Q: The target is the bacterial plasmid maintenance system killer protein: MNTKKVVITNKAIKDIKSLPKHIIINLRTWIATVNKIGLVNTRKLKGYHDEPLQGNRKGQRSVRLNKAYRAIYKQYDNGDIELSYIEVIEVNKHKY

The starting binder, a nanobody numbered sequentially along its chain, is: QVQLVESGGGSVQAGGSLRLSCAASGQISSFNAVGWFRQAPGKEREGVAALNKVFGETYYADSVKGRFTVSLDNAKNTVYLQMNSLKPEDTALYYCAAKSGRLSYYFEPDDANYWGQGTQVTVSA

Structure prediction before any mutation:
């Protein structure tokens, strides 16, 4: 299995500890999927809504965990993934 | 600063059991991952069993699934590895390891902050 390494930052660890259990399960599912089929193939799965961020967060991407939460991550040139933090999705002021 | 000390190694015949202990000098609750690795002569160090405390999940090498169990005792500040149905191929130097701060989802040798000195397990045919 050609699995990419997913690194969880200190900030993301703190965010995860305060998440509802069903969101933690969705995050684990995304990580497991990335490890199994790789990030490129995981992005092809429509339910994740994987999008690049803009502005001061350019270079990062978001993946939706449900309607209320998204994970923010960065991909390194070696293919490793850094899970940077988890945030609540703002309905009216969604910026990248 | 943090010391990890393994104990419980020894010699046993195939089919036997051993329980390894890993005592930590600091609070084990401060680690985000703990686990056991092993190295047989002439081989690279490999993961055996680990606990990812961030997600509350345990992971085992395929070769030990169903036979080994990793656990924590926070009150005793100790990590355990229960090894049942031991085989000669389980013969190795067993290391306890831990990670504080950021971590890879699957705990691998190059992720560890802290290592014990190792305890020898020898399984006779």
């Amino acid at each position: 299995m050609n699995t990419k390494k997913v690194v969880i930052t200190n900030k993301a660890i703190k965010d995860i500890k305060s998440l509802p259990k069903h969101i933690i399960i969705n995050l684990r599912t995304w990580i497991a999927t990335v490890n199994k089929i790789g990030l490129v193939n995981t992005r092809k799965l429509k339910g994740y809504h994987d999008e690049p961020l803009q502005g001061n967060r350019k270079g990062q991407r978001s993946v939706r965990l449900n309607k209320a939460y998204r994970a923010i991550y960065k991909q390194y040139d070696n293919g490793d993934i850094e899970l940077s933090y988890i945030e609540v999705i703002e309905v009216n002021k969604h910026k990248y | 600063q943090v010391q990890l000390v393994e104990s419980g190694g020894g010699s046993v015949q195939a089919g036997g059991s051993l329980r390894l202990s890993c005592a930590a000098s600091g609070q084990i609750s401060s680690f985000n991952a703990v686990g056991w690795f092993r190295q047989a002569p002439g081989k690279e160090r490999e993961g055996v069993a680990a606990l990812n405390k961030v997600f509350g999940e345990t992971y085992y090498a395929d070769s030990v699934k169903g036979r080994f169990t990793v656990s924590l005792d926070n009150a005793k500040n100790t990590v355990y590895l229960q090894m049942n149905s031991l085989k000669p191929e389980d013969t190795a130097l067993y290391y306890c390891a831990a990670k504080s701060g950021r971590l890879s989802y699957y705990f691998e040798p190059d992720d560890a902050n802290y290592w014990g000195q190792g305890t020898q397990v020898t399984v006779s045919a």

A: The structures and binding effects described here may be plausible, but all are computed rather than measured.

Q: The first step makes L103->Y, S104->T and D110->E in the binder's CDR3. L103 shares a backbone hydrogen bond with target I8 and touches I13, while S104 rests against target K5 and D110 forms a salt bridge with it. Is predicted binding better afterward, or not?

A: Not. It's far worse, and the starting design stays. No reliable bound arrangement emerges. Tyrosine may be too bulky where the backbones meet, though any of the three could be responsible.

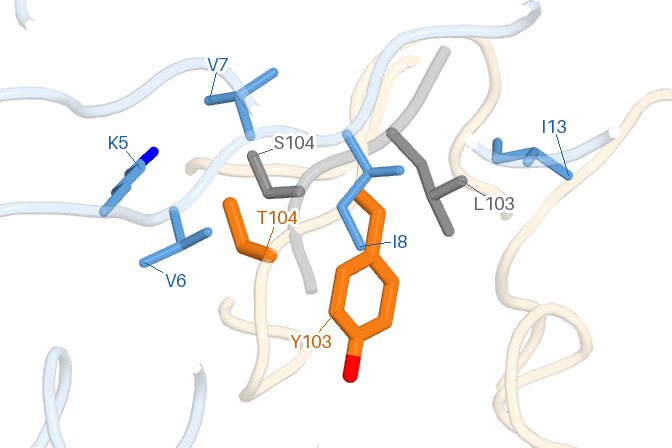
L103->Y and S104->T near target K5, I8 and I13, with old side chains gray, new ones orange and target residues blue. Only one of the repeated predictions is pictured each time, with dashes for its possible hydrogen bonds; some don't hold up in repeat predictions, and the text doesn't count them.

Q: In CDR2, V54 touches target I13 and I16, and E57 forms a salt bridge with target R28. Is V54->M with E57->D a neutral change for binding?

A: No, it's predicted to be very detrimental. D57 keeps the bridge, but M54 trades target I16 for I8. Binder L103 also loses target I13, and D110 its salt bridge. The longer methionine may fit poorly against this helix.

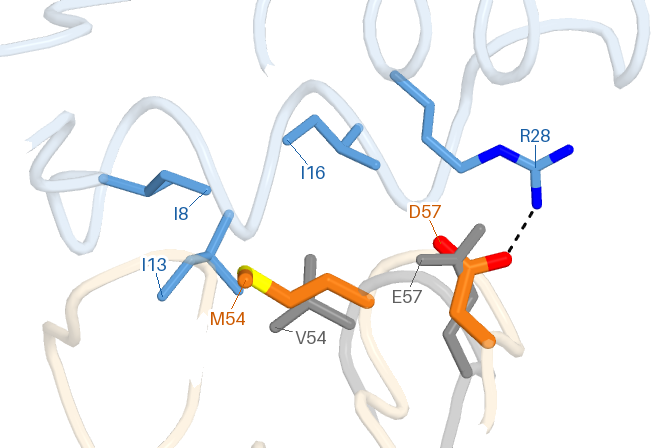
V54->M and E57->D beside target I8, I13, I16 and R28.

Q: Binder V54 sits against target I13 and I16, G101 grazes target N10 and I13, and Y106 leans on target N35. Are V54->P, G101->N and Y106->R bad news for binding?

A: Yes, modelled binding suffers greatly. P54 keeps only I13, N101 remains marginal, and R106 finds no lasting partner. Binder F55 gains a backbone hydrogen bond to target R28 but loses I24, and binder D110's bridge disappears. Proline may distort CDR2, although its effect isn't isolated.

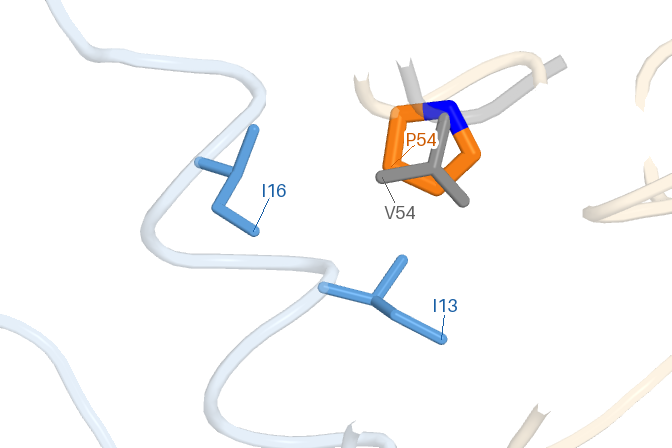
V54->P beside target I13 and I16.

Q: Binder L103 pairs backbones with target I8. Y105 does likewise with target V6, and touches I8, R28 and I31. Does binding survive L103->F and Y105->R intact?

A: No, it's predicted to weaken sharply, leaving no dependable model of the complex. A ring at 103 may crowd the pairing, while arginine at 105 would bring charge to a largely hydrophobic patch.

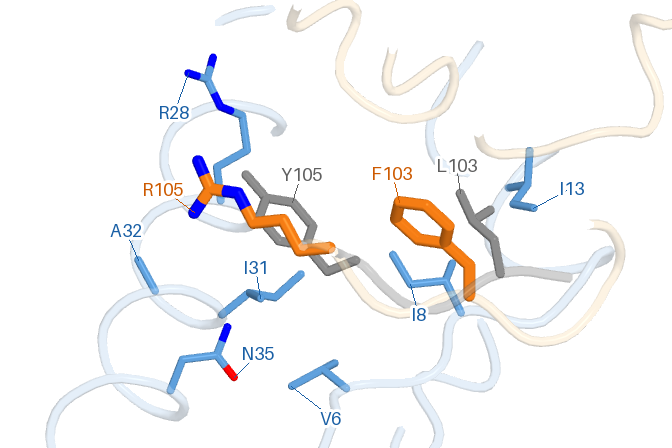
L103->F and Y105->R near target V6, I8, I13, R28 and I31.

Q: Next come L103->T, Y106->E and P109->A. The leucine touches target I13, the tyrosine target N35, and the proline nothing consistently. Should this variant bind worse than the best design so far?

A: Yes, it's expected to bind worse. T103 keeps the backbone bond to target I8 but loses I13, and E106 only brushes N35. Reduced side-chain packing is a plausible cause.

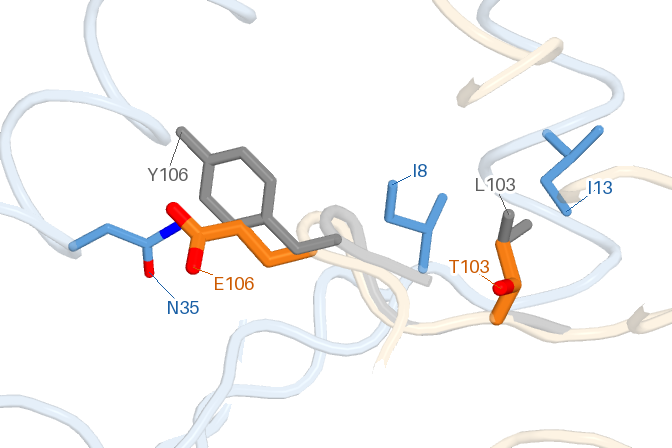
L103->T and Y106->E with target I8, I13 and N35.

Q: Binder F55 lies among target I8, I16, I24, L27, R28 and I31, and L103 meets target I8 and I13. Is binding better after F55->L and L103->I, or not?

A: Better, yes, in the prediction, and both substitutions carry forward. L55 gives up I24 and I31, keeps the rest and adds a backbone hydrogen bond to R28. I103 retains its backbone pairing and now packs against I8 instead of I13. These aliphatic shapes may seat the loops more comfortably, but neither earns the credit alone.

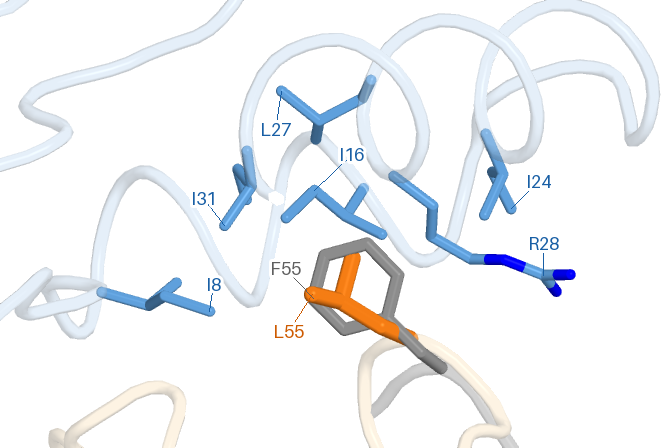
F55->L among target I8, I16, I24, L27, R28 and I31.

Q: On that new design, G56 skims target R28 and S104 rests on target K5. Is G56->D with S104->A neutral as far as binding goes?

A: Yes, about neutral as computed, so neither is adopted here. D56 makes a backbone hydrogen bond to R28, and A104 still touches K5, suggesting that the serine hydroxyl is dispensable.

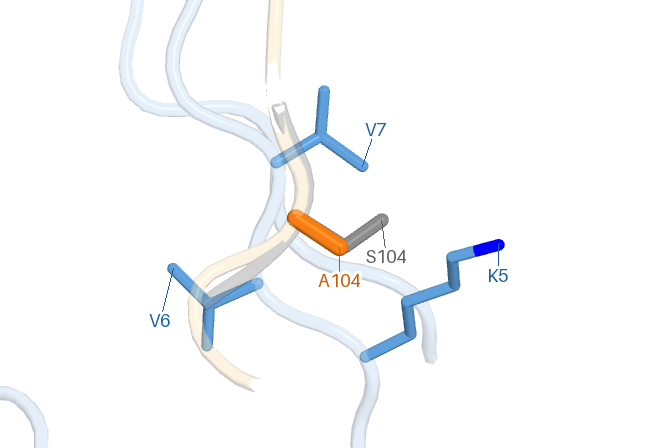
S104->A beside target K5, V6 and V7.

Q: Binder V54 covers target I13 and I16, while E108 in CDR3 hardly reaches target K5. Are V54->M and E108->Y bad news?

A: Yes, predicted binding suffers badly. Y108 meets target K5 and N35, hydrogen bonding to N35 and the V6 backbone. M54 loses I16 and gains a backbone hydrogen bond to target K17. Meanwhile, binder R102 trades target T9 and N10 for V7, and L55 stops packing against target R28. The new contacts may come at the cost of shifting both loops.

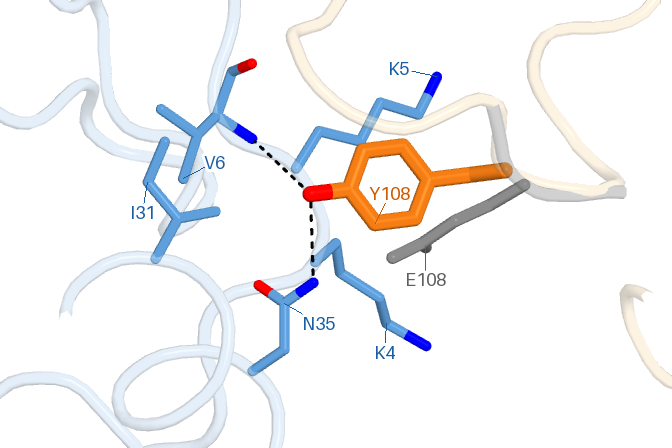
E108->Y near target K5, V6 and N35, with the old binder laid onto the new pose.

Q: G56->D and S104->A return, at the positions beside target R28 and K5, now with F107->I. Binder F107 has no regular target partner. Does binding survive intact?

A: No, it weakens greatly in the model. D56 again bonds to R28, A104 only grazes target V6 and V7, and binder R102 picks up V7. I107 has no steady partner either. Since the other two substitutions were neutral together, F107->I is implicated, perhaps because the ring supports CDR3's shape.

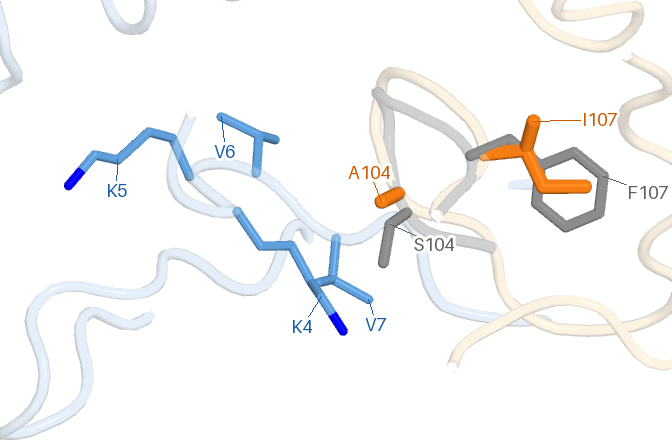
S104->A and F107->I with target K4, K5, V6 and V7.

Q: Binder I103 pairs with and packs against target I8, and S104 touches target K5. Should a variant with I103->W and S104->L bind worse than the best design so far?

A: Yes, far worse by prediction, with no trustworthy placement on the target. Two larger side chains may keep CDR3 from approaching the target's strand closely enough to pair.

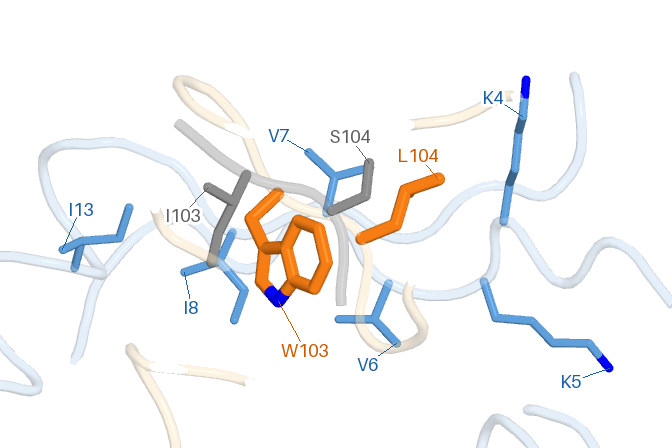
I103->W and S104->L near target K5, V6, V7, I8 and I13.

Q: N32 in CDR1 touches target I13, G101 skims target N10 and I13, and Y106 meets target N35. Is binding better after N32->I, G101->A and Y106->R, or not?

A: Not. It's computed to be far worse. I32 and A101 keep similar contacts, R106 loses N35, and binder R102 gains target V7. These modest contact changes don't explain so large a drop.

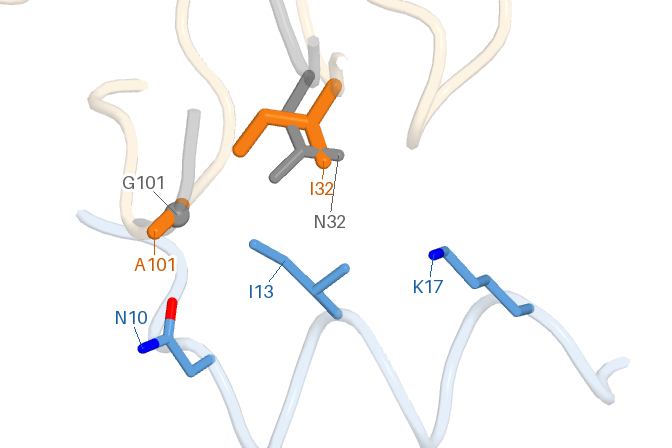
N32->I and G101->A beside target N10, I13 and K17.

Q: Binder N52 just brushes target I8, while S104 rests on target K5 and E108 grazes it. Are N52->R, S104->W and E108->Y neutral together?

A: No, they're predicted to be highly detrimental, and the binding geometry is uncertain. All three add bulk, so crowding is plausible, but the blame can't be assigned.

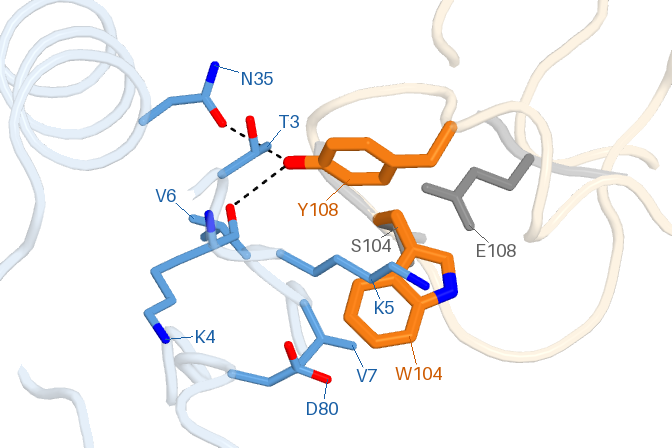
S104->W and E108->Y near target K5, V6, V7 and N35.

Q: Binder E57 has its salt bridge to target R28, and I103 its hold on target I8. Frankly, are E57->I and I103->Y bad news for binding?

A: Yes, expected binding suffers severely, and no convincing complex emerges. Isoleucine cannot form the bridge. Every variant with an aromatic residue at 103 has also ended this way, suggesting limited room there, though each carried other substitutions.

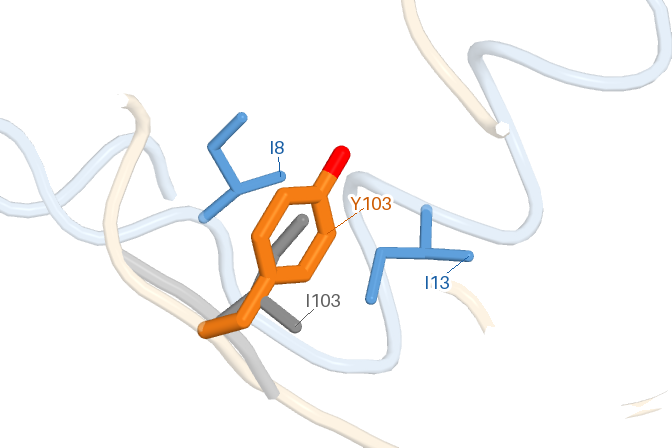
I103->Y beside target I8 and I13.

Q: Now take E57->F, S104->A and E108->G. E57 both packs against and bridges to target R28, S104 touches target K5, and E108 scarcely reaches that lysine. Does binding survive intact?

A: Yes, and it's predicted to improve, so all three carry forward. F57 lies against R28 without a salt bridge, A104 keeps K5, and G108 has no persistent contact. Binder L55 loses its backbone bond to R28. A ring can suit arginine's flat charged group, and glycine may relax CDR3, but the contacts don't establish the cause.

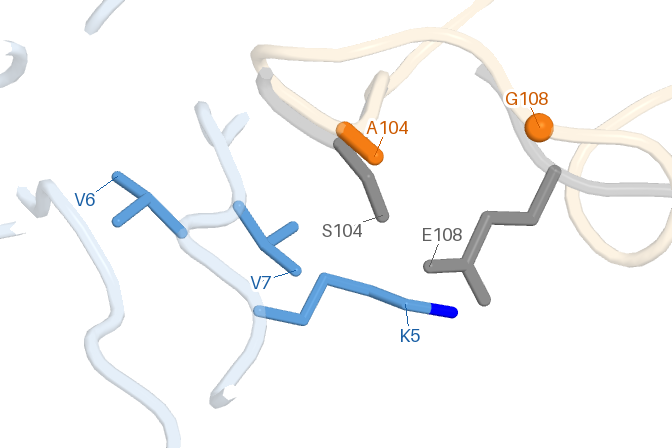
S104->A and E108->G near target K5, V6 and V7.

Q: In this design, F57 touches target R28 and I103 holds target I8. Binder R102 touches target T9, makes a backbone hydrogen bond to N10 and bridges to E82. Should F57->Y, R102->K and I103->L make binding worse?

A: Yes, it's modelled as far worse. Y57 keeps R28. K102 retains T9 and N10 and adds target V7, but loses the E82 bridge. L103 keeps only the backbone bond, and binder Y105 stops packing against target V6. Arginine's reach and isoleucine's branching may both matter along this strand.

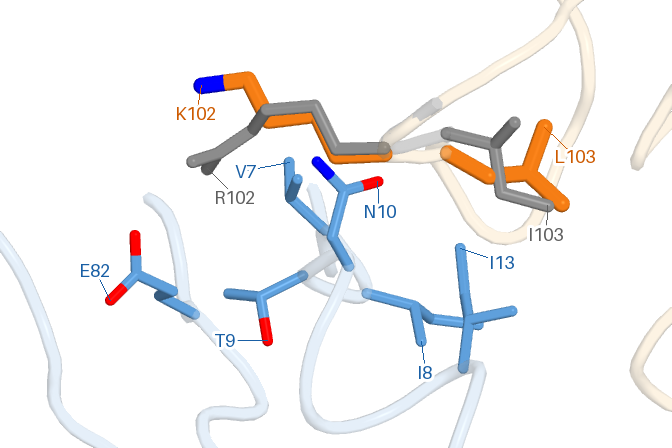
R102->K and I103->L with target V7, I8, T9, N10 and E82.

Q: Binder F57 rests on target R28, and Y106 on target N35. Is binding better after F57->E and Y106->R, or not?

A: Not better; the prediction is about unchanged, and the best design so far stays. E57 touches R28 without a salt bridge, and R106 only skims N35. Binder Y105 gains target A32 and N35, perhaps compensating, while L55 regains its bond to R28 and loses target I16. The ring at 57 seems not to be essential.

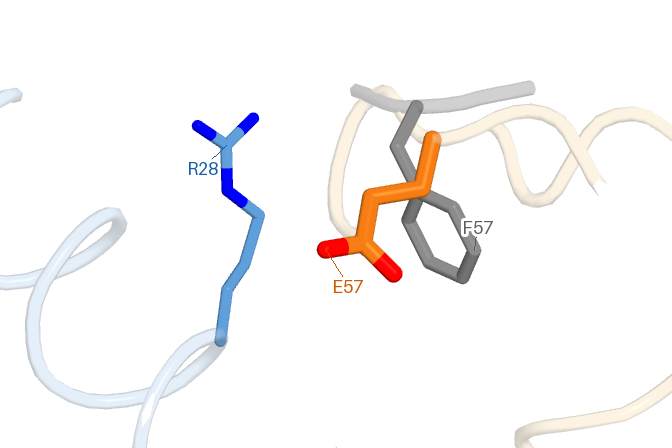
F57->E beside target R28.

Q: Binder N32 touches target I13, L55 nestles among target I8, I16, L27 and R28, and I103 holds target I8. Are N32->R, L55->Q and I103->V neutral for binding?

A: No, they're strongly detrimental in the prediction, with no reliable binding position. Polar glutamine probably suits that hydrophobic patch poorly, though the larger arginine or smaller valine could contribute.

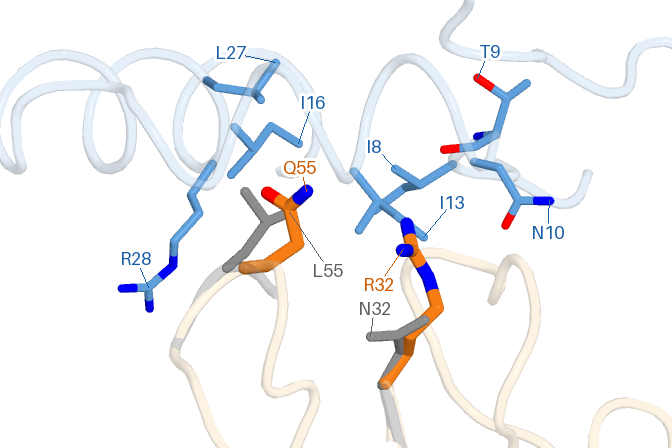
L55->Q and N32->R near target I8, I13, I16, L27 and R28, with the variant laid onto the earlier design's pose.

Q: F57->E and Y106->R again replace the rings touching target R28 and N35, joined by T58->A at a CDR2 position with no stable target contact. Is that bad news?

A: No, it's neutral news for predicted binding, and nothing is adopted. The contacts shift just as they did without T58->A, and A58 gains no partner, so that threonine appears to contribute little.

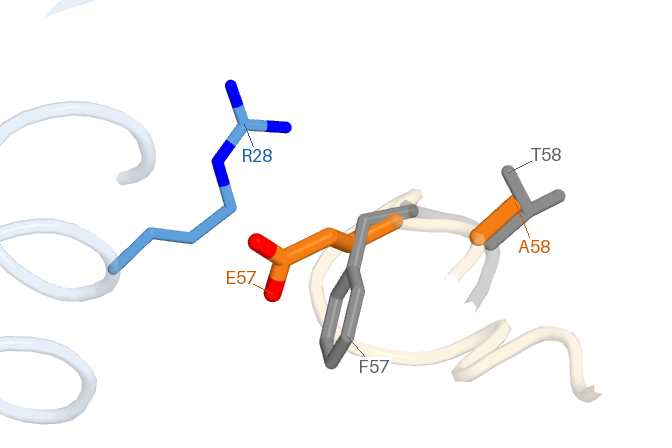
F57->E and T58->A with target R28.

Q: Which design is best overall?

A: The one carrying F55->L, E57->F, L103->I, S104->A and E108->G. It is predicted to bind far better than the start, with a confidently modelled interface: QVQLVESGGGSVQAGGSLRLSCAASGQISSFNAVGWFRQAPGKEREGVAALNKVLGFTYYADSVKGRFTVSLDNAKNTVYLQMNSLKPEDTALYYCAAKSGRIAYYFGPDDANYWGQGTQVTVSA

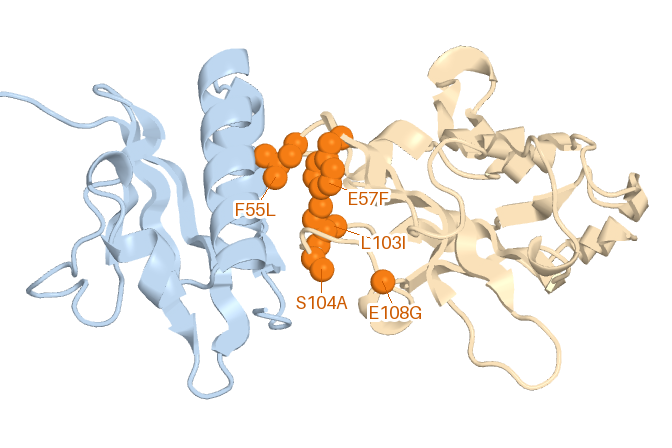
The whole final complex, with the target pale blue, the binder pale orange and side chains that differ from the start as orange spheres.

Q: So what does this target want from a binder?

A: The predictions favor a CDR3 that pairs with the target's strand, binder I103 with target I8 and binder Y105 with target V6, the tyrosine also covering target I31. Salt bridges flank this pairing, from binder R102 to target E82 and from binder D111 to target K5. In CDR2, they favor compact hydrophobic side chains: valine at 54 against target I13 and I16, and leucine at 55 among target I8, I16, L27 and R28.

Small residues suit binder positions 104 and 108, and F107 seems worth keeping despite lacking a steady target contact. Positions 57, 58 and 106 tolerate some variation. The predictions argue against aromatics at 103, bulk at 104, methionine or proline at 54, glutamine at 55 and arginine at 105, although each of those warnings comes from substitutions made in combination.